Interviewer: What is the target, and where does the binder sit?

Designer: It is a trigger factor C-terminal domain-containing protein from Candidatus Woykebacteria, possibly just one domain of it. The binder, a nanobody, is modelled against a site made of helices. Every structure here is computed, and each verdict on binding is a prediction drawn from a modelled interface, never a measurement.

Interviewer: The target sequence is: MADLQKVIDTLKENNVKDEAIAEFVTDLSTLVAQKVQVELTSVLDTDEEMARLDALPDDEMKEQLAALYKEKTGKDIVDVTDEIVDGFVTGFLTEYHKQKLEEQK

The starting nanobody is: QVQLVETGGGLVQAGGSLRLSCAASGSTSGIYVMGWFRQAPGKEREFVATILLILDYTYYADSVKGRFTISRDNGKNMVYLQMHSLKPEDTAIYYCAALNVEKGDRFTEDAYWGQGTQVTVSS

Modelled complex:
């Protein structure tokens, strides 16, 4: 998460207030949580798998889904989370740089 | 549903310390963000600190940075706010808030909130 701090620093350099930064990092965390859930569930191929997981308490369901995801893809939740955050940071900084170039016109 | 209960508020002299606790119960497996807000009389509720559980990242309002620490208890649904070097302007009702992936995306609209705990800092 080293590059997330760079995004935060960029926001502060542009005089974004703490309340807005708090909302921003909260929105990012929400997006990451949702995208992780979507990615983990993408490996559910059969009605039997879905029914088995749906019968579990939420904590057990999440553990077994993560285990199934790792079995099928070789990645754990940390790998998935890091990839999603890295993509966001890269996209944010790229768009920021693009907008700074437009301002120099 | 998620229930949040704050404890640890009280009266303290300026320069003193307090530790607030927030216990979450109910359907807690989807909680991914927790935070502290405060509201002084006659003012709008303001952000204090947040901990992003999935990202393992903490962020603080400038007014409390260096004096307050947000943390959590491993394996339990507890979040703490350790407050040091308290000032009279820290006097407020402190609220714990949580976001659950299934309910919503912002503290202002969709968060679960506790009932609050009073912190009073005398000079």
């Amino acid at each position: 998460m080293a590059d997330l701090q760079k995004v935060i620093d960029t926001l502060k350099e542009n005089n974004v207030k703490d309340e807005a930064i708090a909302e921003f990092v909260t929105d990012l965390s929400t997006l990451v949580a949702q995208k992780v859930q979507v990615e983990l569930t993408s490996v559910l191929d059969t009605d039997e798998e879905m029914a088995r997981l749906d019968a579990l308490p939420d904590d057990e369901m999440k553990e077994q889904l993560a285990a199934l995801y790792k079995e099928k893809t070789g990645k754990d939740i940390v790998d998935v989370t890091d990839e999603i955050v890295d993509g966001f940071v890269t996209g944010f900084l790229t768009e920021y740089h693009k907008q700074k170039l437009e301002e120099q016109k | 549903q998620v229930q949040l209960v704050e404890t640890g508020g009280g009266l303290v002299q300026a320069g003193g310390s307090l530790r607030l606790s927030c216990a979450a119960s109910g359907s807690t497996s989807g909680i991914y963000v927790m935070g502290w807000f405060r509201q002084a009389p006659g003012k709008e509720r303001e952000f204090v600190a947040t901990i992003l559980l999935i990202l393992d990242y903490t962020y603080y309002a400038d007014s409390v940075k260096g004096r307050f620490t947000i943390s959590r208890d491993n394996g339990k649904n507890m979040v703490y706010l350790q407050m040091h070097s308290l000032k009279p302007e820290d006097t407020a009702i402190y609220y714990c808030a949580a976001l659950n992936v299934e309910k919503g995306d912002r503290f202002t609209e969709d968060a679960y909130w506790g009932q609050g705990t009073q912190v009073t800092v005398s000079s």

Numbering is sequential along each chain, with no antibody scheme. Each step mutates the baseline, the best nanobody so far. We begin with Y59->I in CDR2. What does that tyrosine do?

Designer: It packs against target K12, I21 and A22 and hydrogen-bonds to D18. The mutation is predicted to bind far worse, and no reliable pose emerges. Isoleucine probably lacks both the ring's reach and the hydroxyl needed at this partly charged patch.

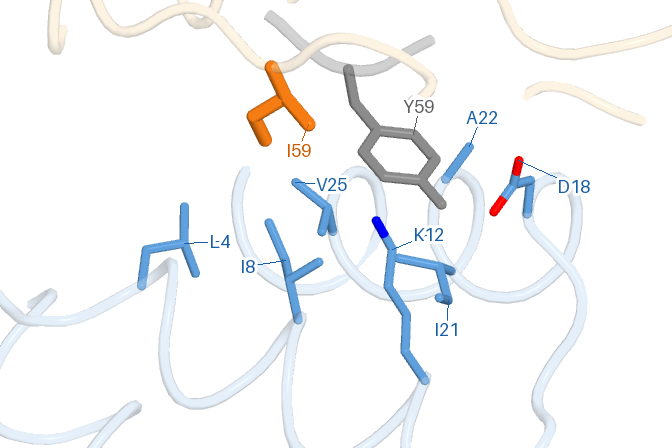
Y59->I near target K12, D18, I21 and A22, with the old side chain gray, the new one orange and target residues blue. These views use one predicted model apiece and draw its polar contacts as dashes; the discussion ignores those that don't recur across predictions.

Interviewer: Next is G30->N + K103->R, in CDR1 and CDR3.

Designer: Neither old residue has a steady hold on the target. The predicted effect is strongly positive, making this the baseline. N30 hydrogen-bonds to target K62, while binder V101 gains packing on target T30 and binder R106 on target E23. R103 makes no lasting contact, so the new hydrogen bond is a plausible cause, though the mutations aren't separated.

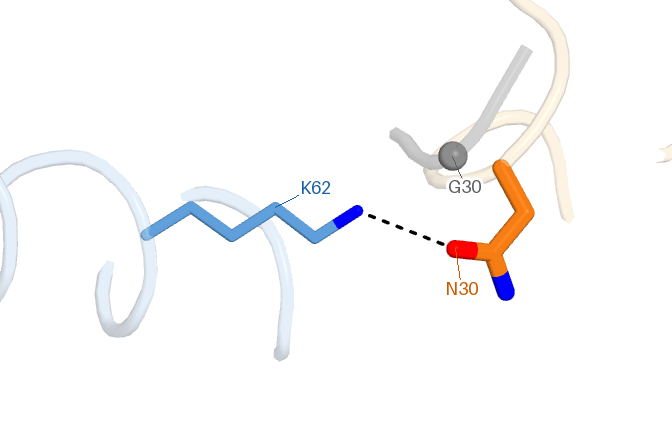
G30->N beside target K62.

Interviewer: What about V33->L in CDR1?

Designer: The valine rests on target T26. Leucine is expected to hurt badly. It still touches T26, but CDR2 loses contacts with target V25, L28 and A33 and picks up I77 and T81. The extra bulk may push the neighboring loop out of place.

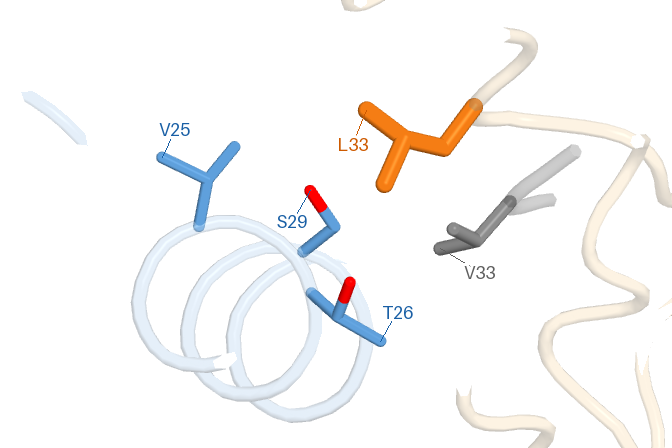
V33->L near target V25, T26 and S29.

Interviewer: And L52->T + Y57->A, both in CDR2?

Designer: L52 lies against target V25 and S29. Y57 covers target L4, Q5 and I8, hydrogen-bonding to Q5. The pair is predicted to bind much worse, with no dependable pose. Removing the broad tyrosine ring is my main suspect, but threonine could contribute.

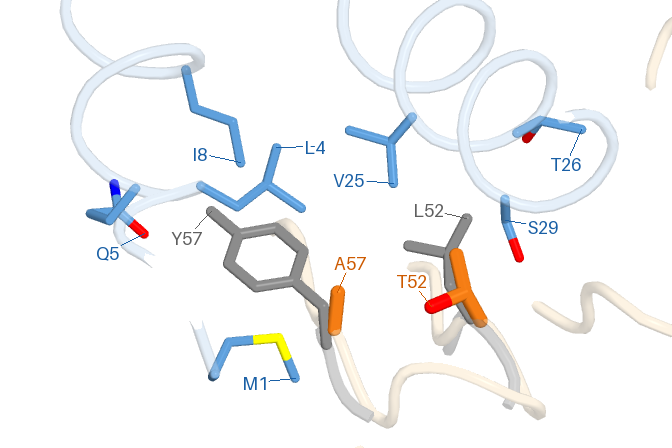
L52->T + Y57->A near target L4, Q5, I8, V25 and S29.

Interviewer: How does L55->E + Y59->W fare?

Designer: L55 packs on target L28, S29 and V32. Y59 now touches target I8, K12, D18 and I21, hydrogen-bonding to K12 and D18. The predicted effect is sharply negative, and the pose is again uncertain. Glutamate would put charge on a greasy surface, and tryptophan lacks tyrosine's hydroxyl. Either could be responsible.

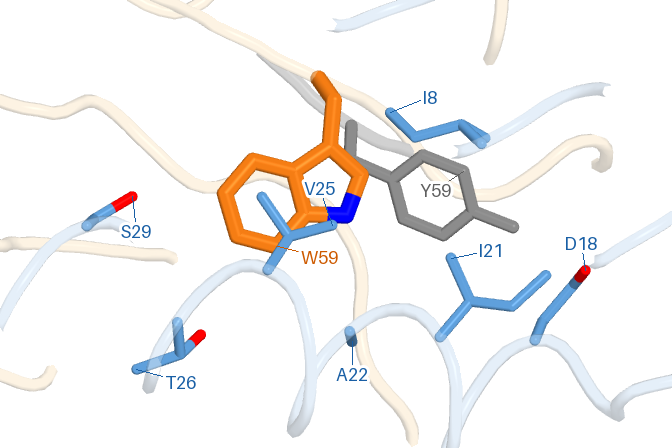
Y59->W near target I8, D18, I21 and A22.

Interviewer: Then comes S29->Y + Y57->W.

Designer: Binder S29 has a backbone hydrogen bond with target K62, and Y57 sits on target L4, Q5 and I8. Together the mutations are expected to hurt greatly. Y29 packs on target D58 and K62. W57 touches target M1, L4 and V25, without the Q5 bond. Binder I54 and L55 also lose contacts, suggesting that the larger rings disturb CDR2's fit.

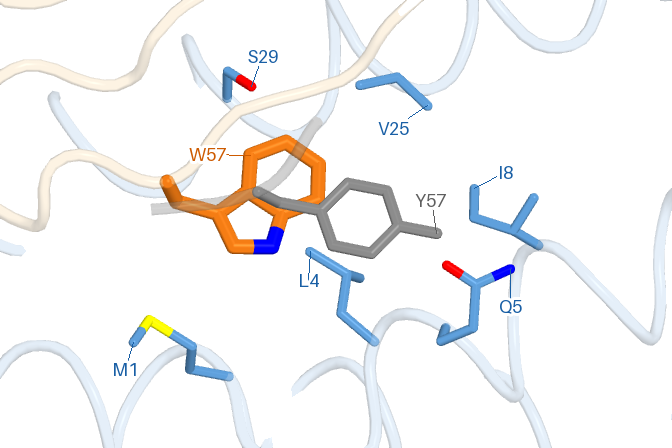
Y57->W near target M1, L4, Q5, I8 and V25.

Interviewer: What happens with N30->Q?

Designer: The asparagine hydrogen-bonds to target K62. With glutamine, the nanobody is predicted to bind far worse. Q30 finds no stable partner, and binder V101 comes off target T30. The amide is the same but one carbon farther out, so length seems to matter.

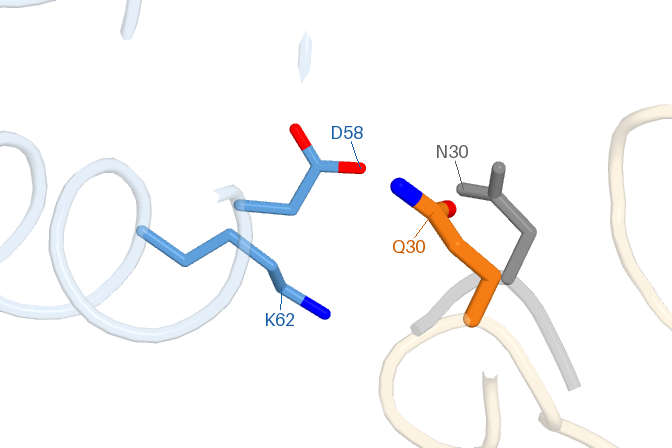
N30->Q near target D58 and K62.

Interviewer: And N30->R + Y32->M?

Designer: Both old residues hydrogen-bond to target K62, and Y32 also packs on target A33. The predicted effect is heavily negative, leaving no trustworthy pose. Arginine may repel the lysine, and methionine is a poor hydrogen-bond partner, but their shares are unknown.

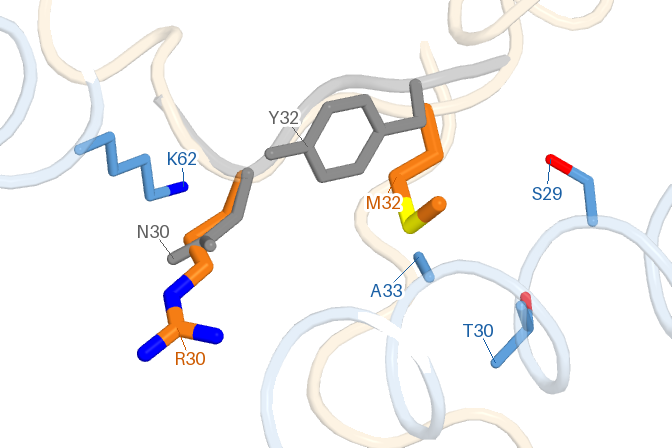
N30->R + Y32->M, laid onto the earlier design's pose, near target S29, T30, A33 and K62.

Interviewer: Over in CDR3, we have L99->V.

Designer: The leucine packs on target T26. Valine is expected to help, and it joins the baseline. It only grazes T26, but framework F47 and A61 gain contact with target D18, and binder F107 forms a backbone hydrogen bond with target E23. A smaller residue may let the surrounding surface settle closer.

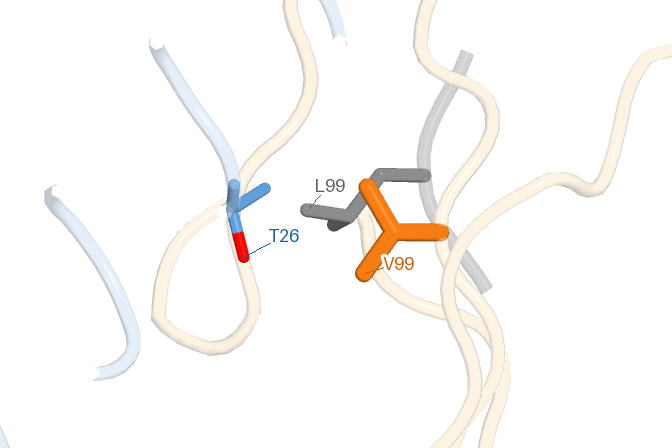
L99->V beside target T26.

Interviewer: What of S29->A + L55->Y?

Designer: In this baseline, binder S29 hydrogen-bonds to target D59, and L55 contacts target L4, L28 and V32. The variant is predicted to bind worse. A29 merely brushes target D59 and K62. Y55 keeps L4 but trades L28 and V32 for T81 and V85. The lost hydrogen bond or the altered packing could outweigh some contacts gained elsewhere.

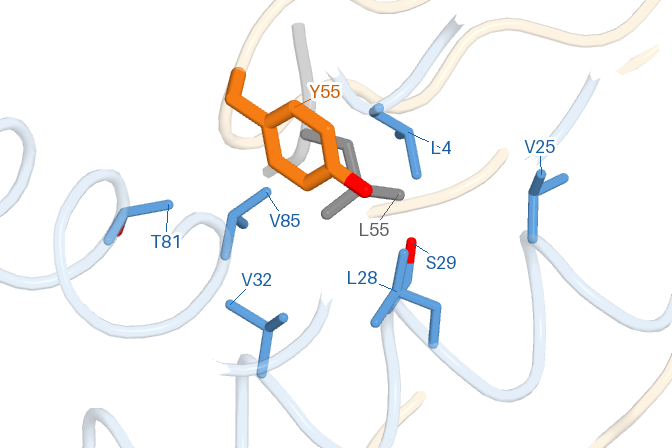
L55->Y near target L4, L28, V32, T81 and V85.

Interviewer: Now I54->L, in CDR2.

Designer: The isoleucine leans on target V32 and A33. The predicted effect is neutral, so the baseline stands. Leucine keeps both contacts, with some gains and a loss elsewhere. This spot apparently accepts either hydrophobic shape.

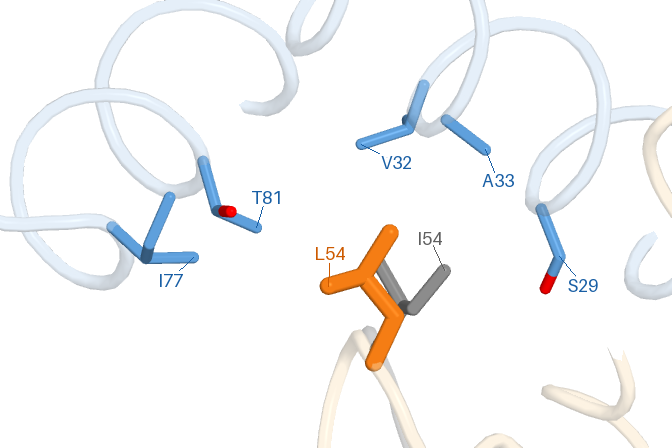
I54->L near target V32 and A33.

Interviewer: Next, L52->S + E109->D.

Designer: L52 packs on target V25, while E109 in CDR3 has no regular contact. This pair is predicted to bind better and is carried forward. S52 hydrogen-bonds to target S29, binder T50 meets target A22, and binder S29 and Y32 bond to target K62. D109 stays unengaged. A small hydroxyl may suit the target's serine, though this step doesn't isolate it. It also suggests that losing leucine alone doesn't explain the earlier L52->T + Y57->A result.

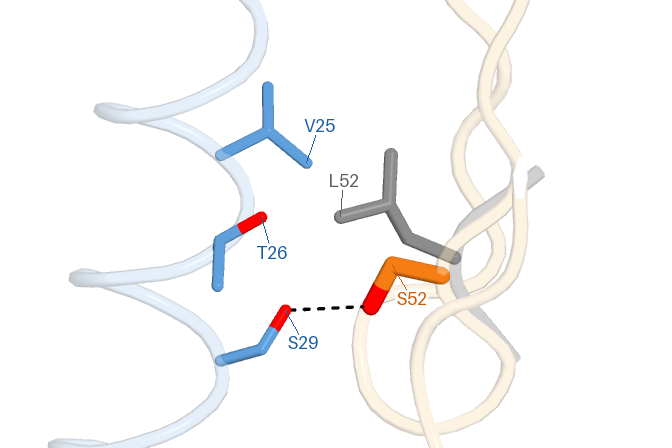
L52->S near target V25, T26 and S29.

Interviewer: What about Y32->N + I54->L?

Designer: Y32 touches target A33 and bonds to K62, while I54 covers target S29, V32 and A33. The pair is expected to make little difference and isn't kept. N32 has no steady contact, and L54 packs on target V32, A33 and T81. Binder S29 also loses its K62 bond, and Y59 its packing on target K12. The contacts don't explain why this costs so little, but Y32 looks replaceable here.

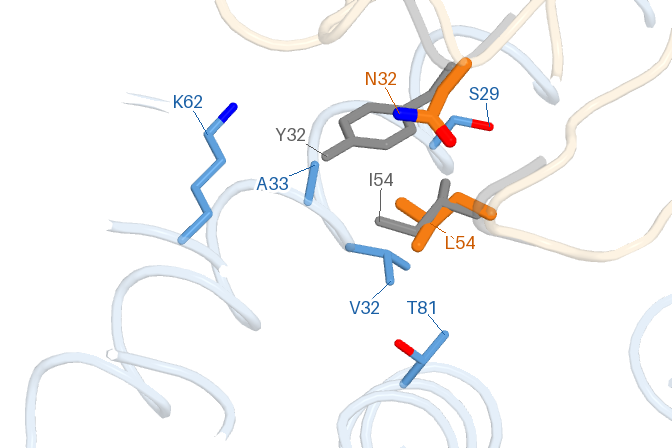
Y32->N + I54->L near target S29, V32, A33, K62 and T81.

Interviewer: And I54->L alone on this baseline?

Designer: Starting from the same contacts with target S29, V32 and A33, it is predicted to bind about equally well, so isoleucine stays. Leucine retains S29 and A33. Binder S29 and Y32 lose their bonds to target K62, which suggests those bonds are secondary.

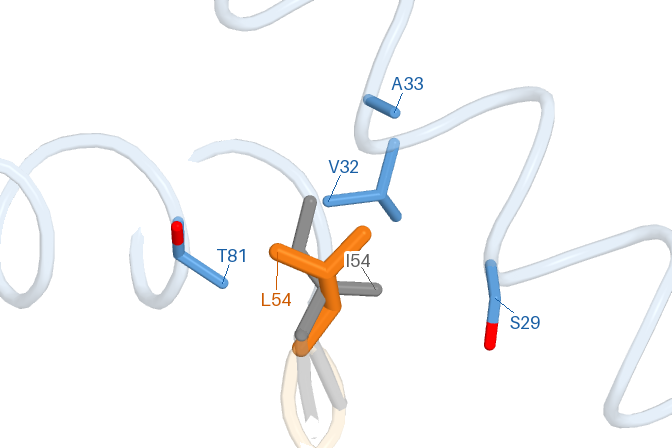
I54->L near target S29, V32, A33 and T81.

Interviewer: How about A111->S in CDR3?

Designer: The alanine has no consistent target contact. The predicted effect is negligible, and the baseline holds. Serine makes none either, presumably being too far away.

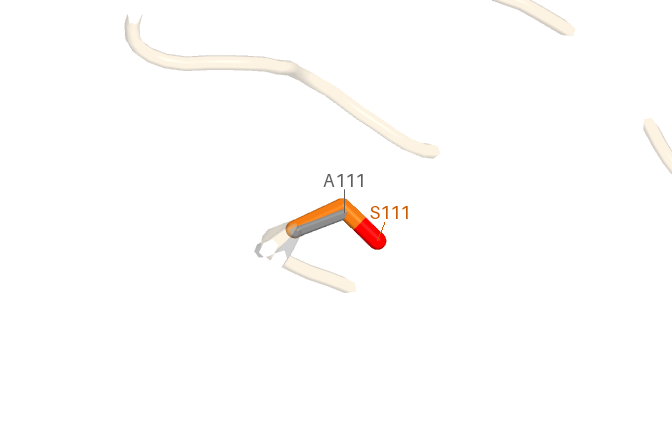
A111->S, with no target residue close enough to draw.

Interviewer: Then L55->M + Y59->R.

Designer: L55 packs on target L4, L28, S29 and V32, and Y59 spans target I8, K12, D18 and I21 with its hydrogen bonds. The combination is expected to hurt severely. M55 keeps most of that packing, exchanging V32 for V85. R59 forms a salt bridge with D18 and touches I21, but loses I8 and K12. Nearby contacts fall away, and binder K65 ends up near the like-charged target K12. The salt bridge probably can't replace the tyrosine, although methionine may share the blame.

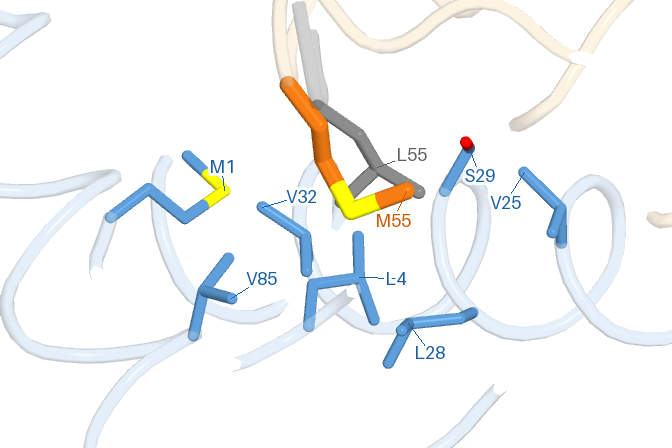
L55->M near target L4, L28, S29, V32 and V85.

Interviewer: What does I54->L + N100->D do?

Designer: I54 sits on target S29, V32 and A33, and N100 in CDR3 has no stable partner. Predicted binding is essentially unchanged, so neither is adopted. L54 keeps its contacts and adds target T81, while binder Y32 loses its K62 bond. D100 remains unengaged, which may be why its charge is tolerated.

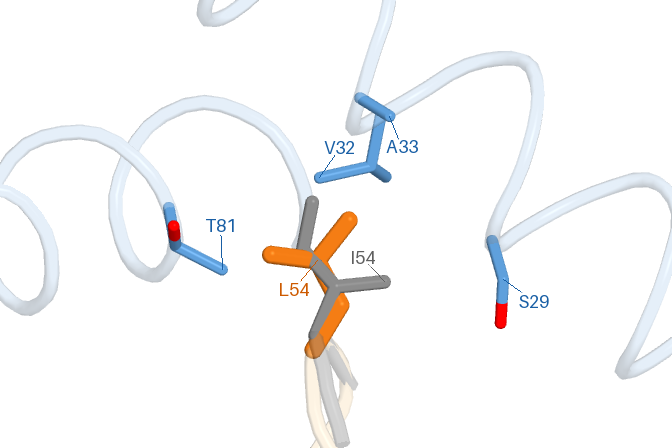
I54->L beside target S29, V32, A33 and T81.

Interviewer: And M34->V in CDR1?

Designer: The methionine makes no steady contact with the target. Valine is expected neither to help nor to hurt, leaving the baseline as it is. It makes none either, and this position usually faces a nanobody's core.

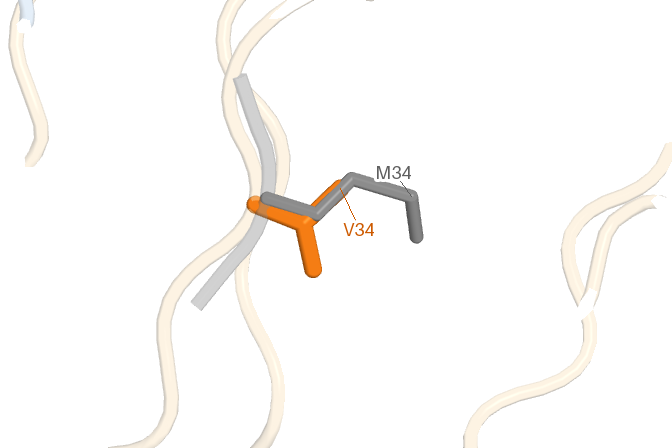
M34->V, with no target residue near enough to show.

Interviewer: What about I54->L + E102->N?

Designer: I54 again covers target S29, V32 and A33, while E102 in CDR3 just skims target Q34 and K62. The predicted effect is neutral, and the baseline remains. L54 packs on target S29 and A33, and N102 has no lasting contact. The glutamate's glancing touch seems to contribute little.

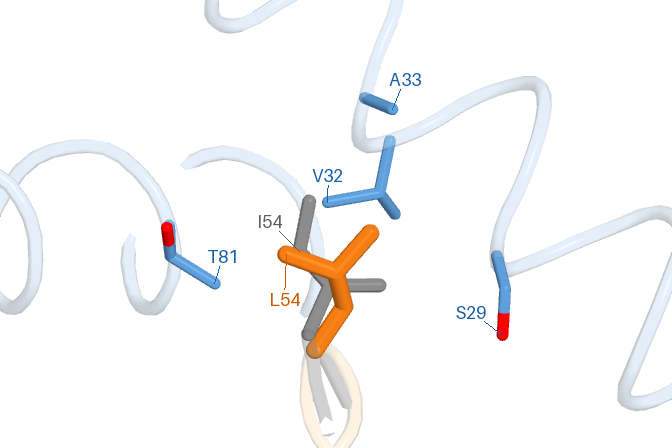
I54->L next to target S29, V32, A33 and T81.

Interviewer: Which design is best overall?

Designer: The one carrying G30->N + L52->S + L99->V + K103->R + E109->D. It has a confidently modelled interface and is predicted to bind far better than the start.

Its sequence is: QVQLVETGGGLVQAGGSLRLSCAASGSTSNIYVMGWFRQAPGKEREFVATISLILDYTYYADSVKGRFTISRDNGKNMVYLQMHSLKPEDTAIYYCAAVNVERGDRFTDDAYWGQGTQVTVSS

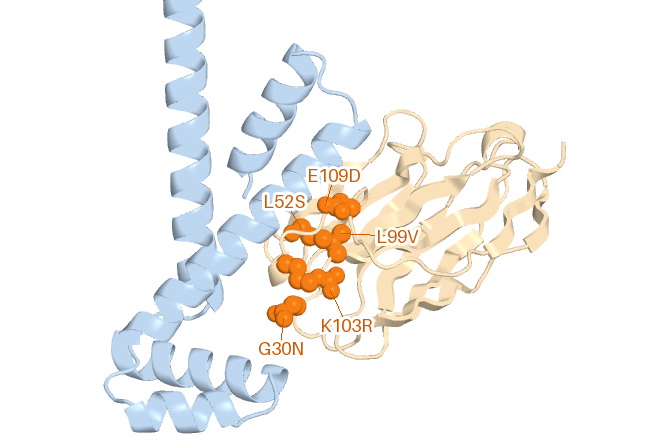
The final complex, with the target pale blue, the binder pale orange and side chains that differ from the start as orange spheres.

Interviewer: So what does this target want from a binder?

Designer: The predictions favor tyrosines at binder positions 57 and 59, with rings covering target L4, I8 and I21 and hydroxyls available to Q5, K12 and D18. Beside them, they favor leucine at 55 and isoleucine or leucine at 54, over the hydrophobic patch around target L28, V32 and A33.

Short polar residues suit the polar partners: asparagine at binder 30 for target K62, and probably serine at 52 for target S29. Valine is preferred to leucine at binder 33 and 99, facing target T26. The model also has salt bridges from binder D62 to target K12 and binder R106 to target D27, though no step tests them.

The predictions argue against replacing those tyrosines, lengthening N30 or crowding T26. Charge or a large ring at binder 55 also looks unfavorable, though each appears only alongside another mutation.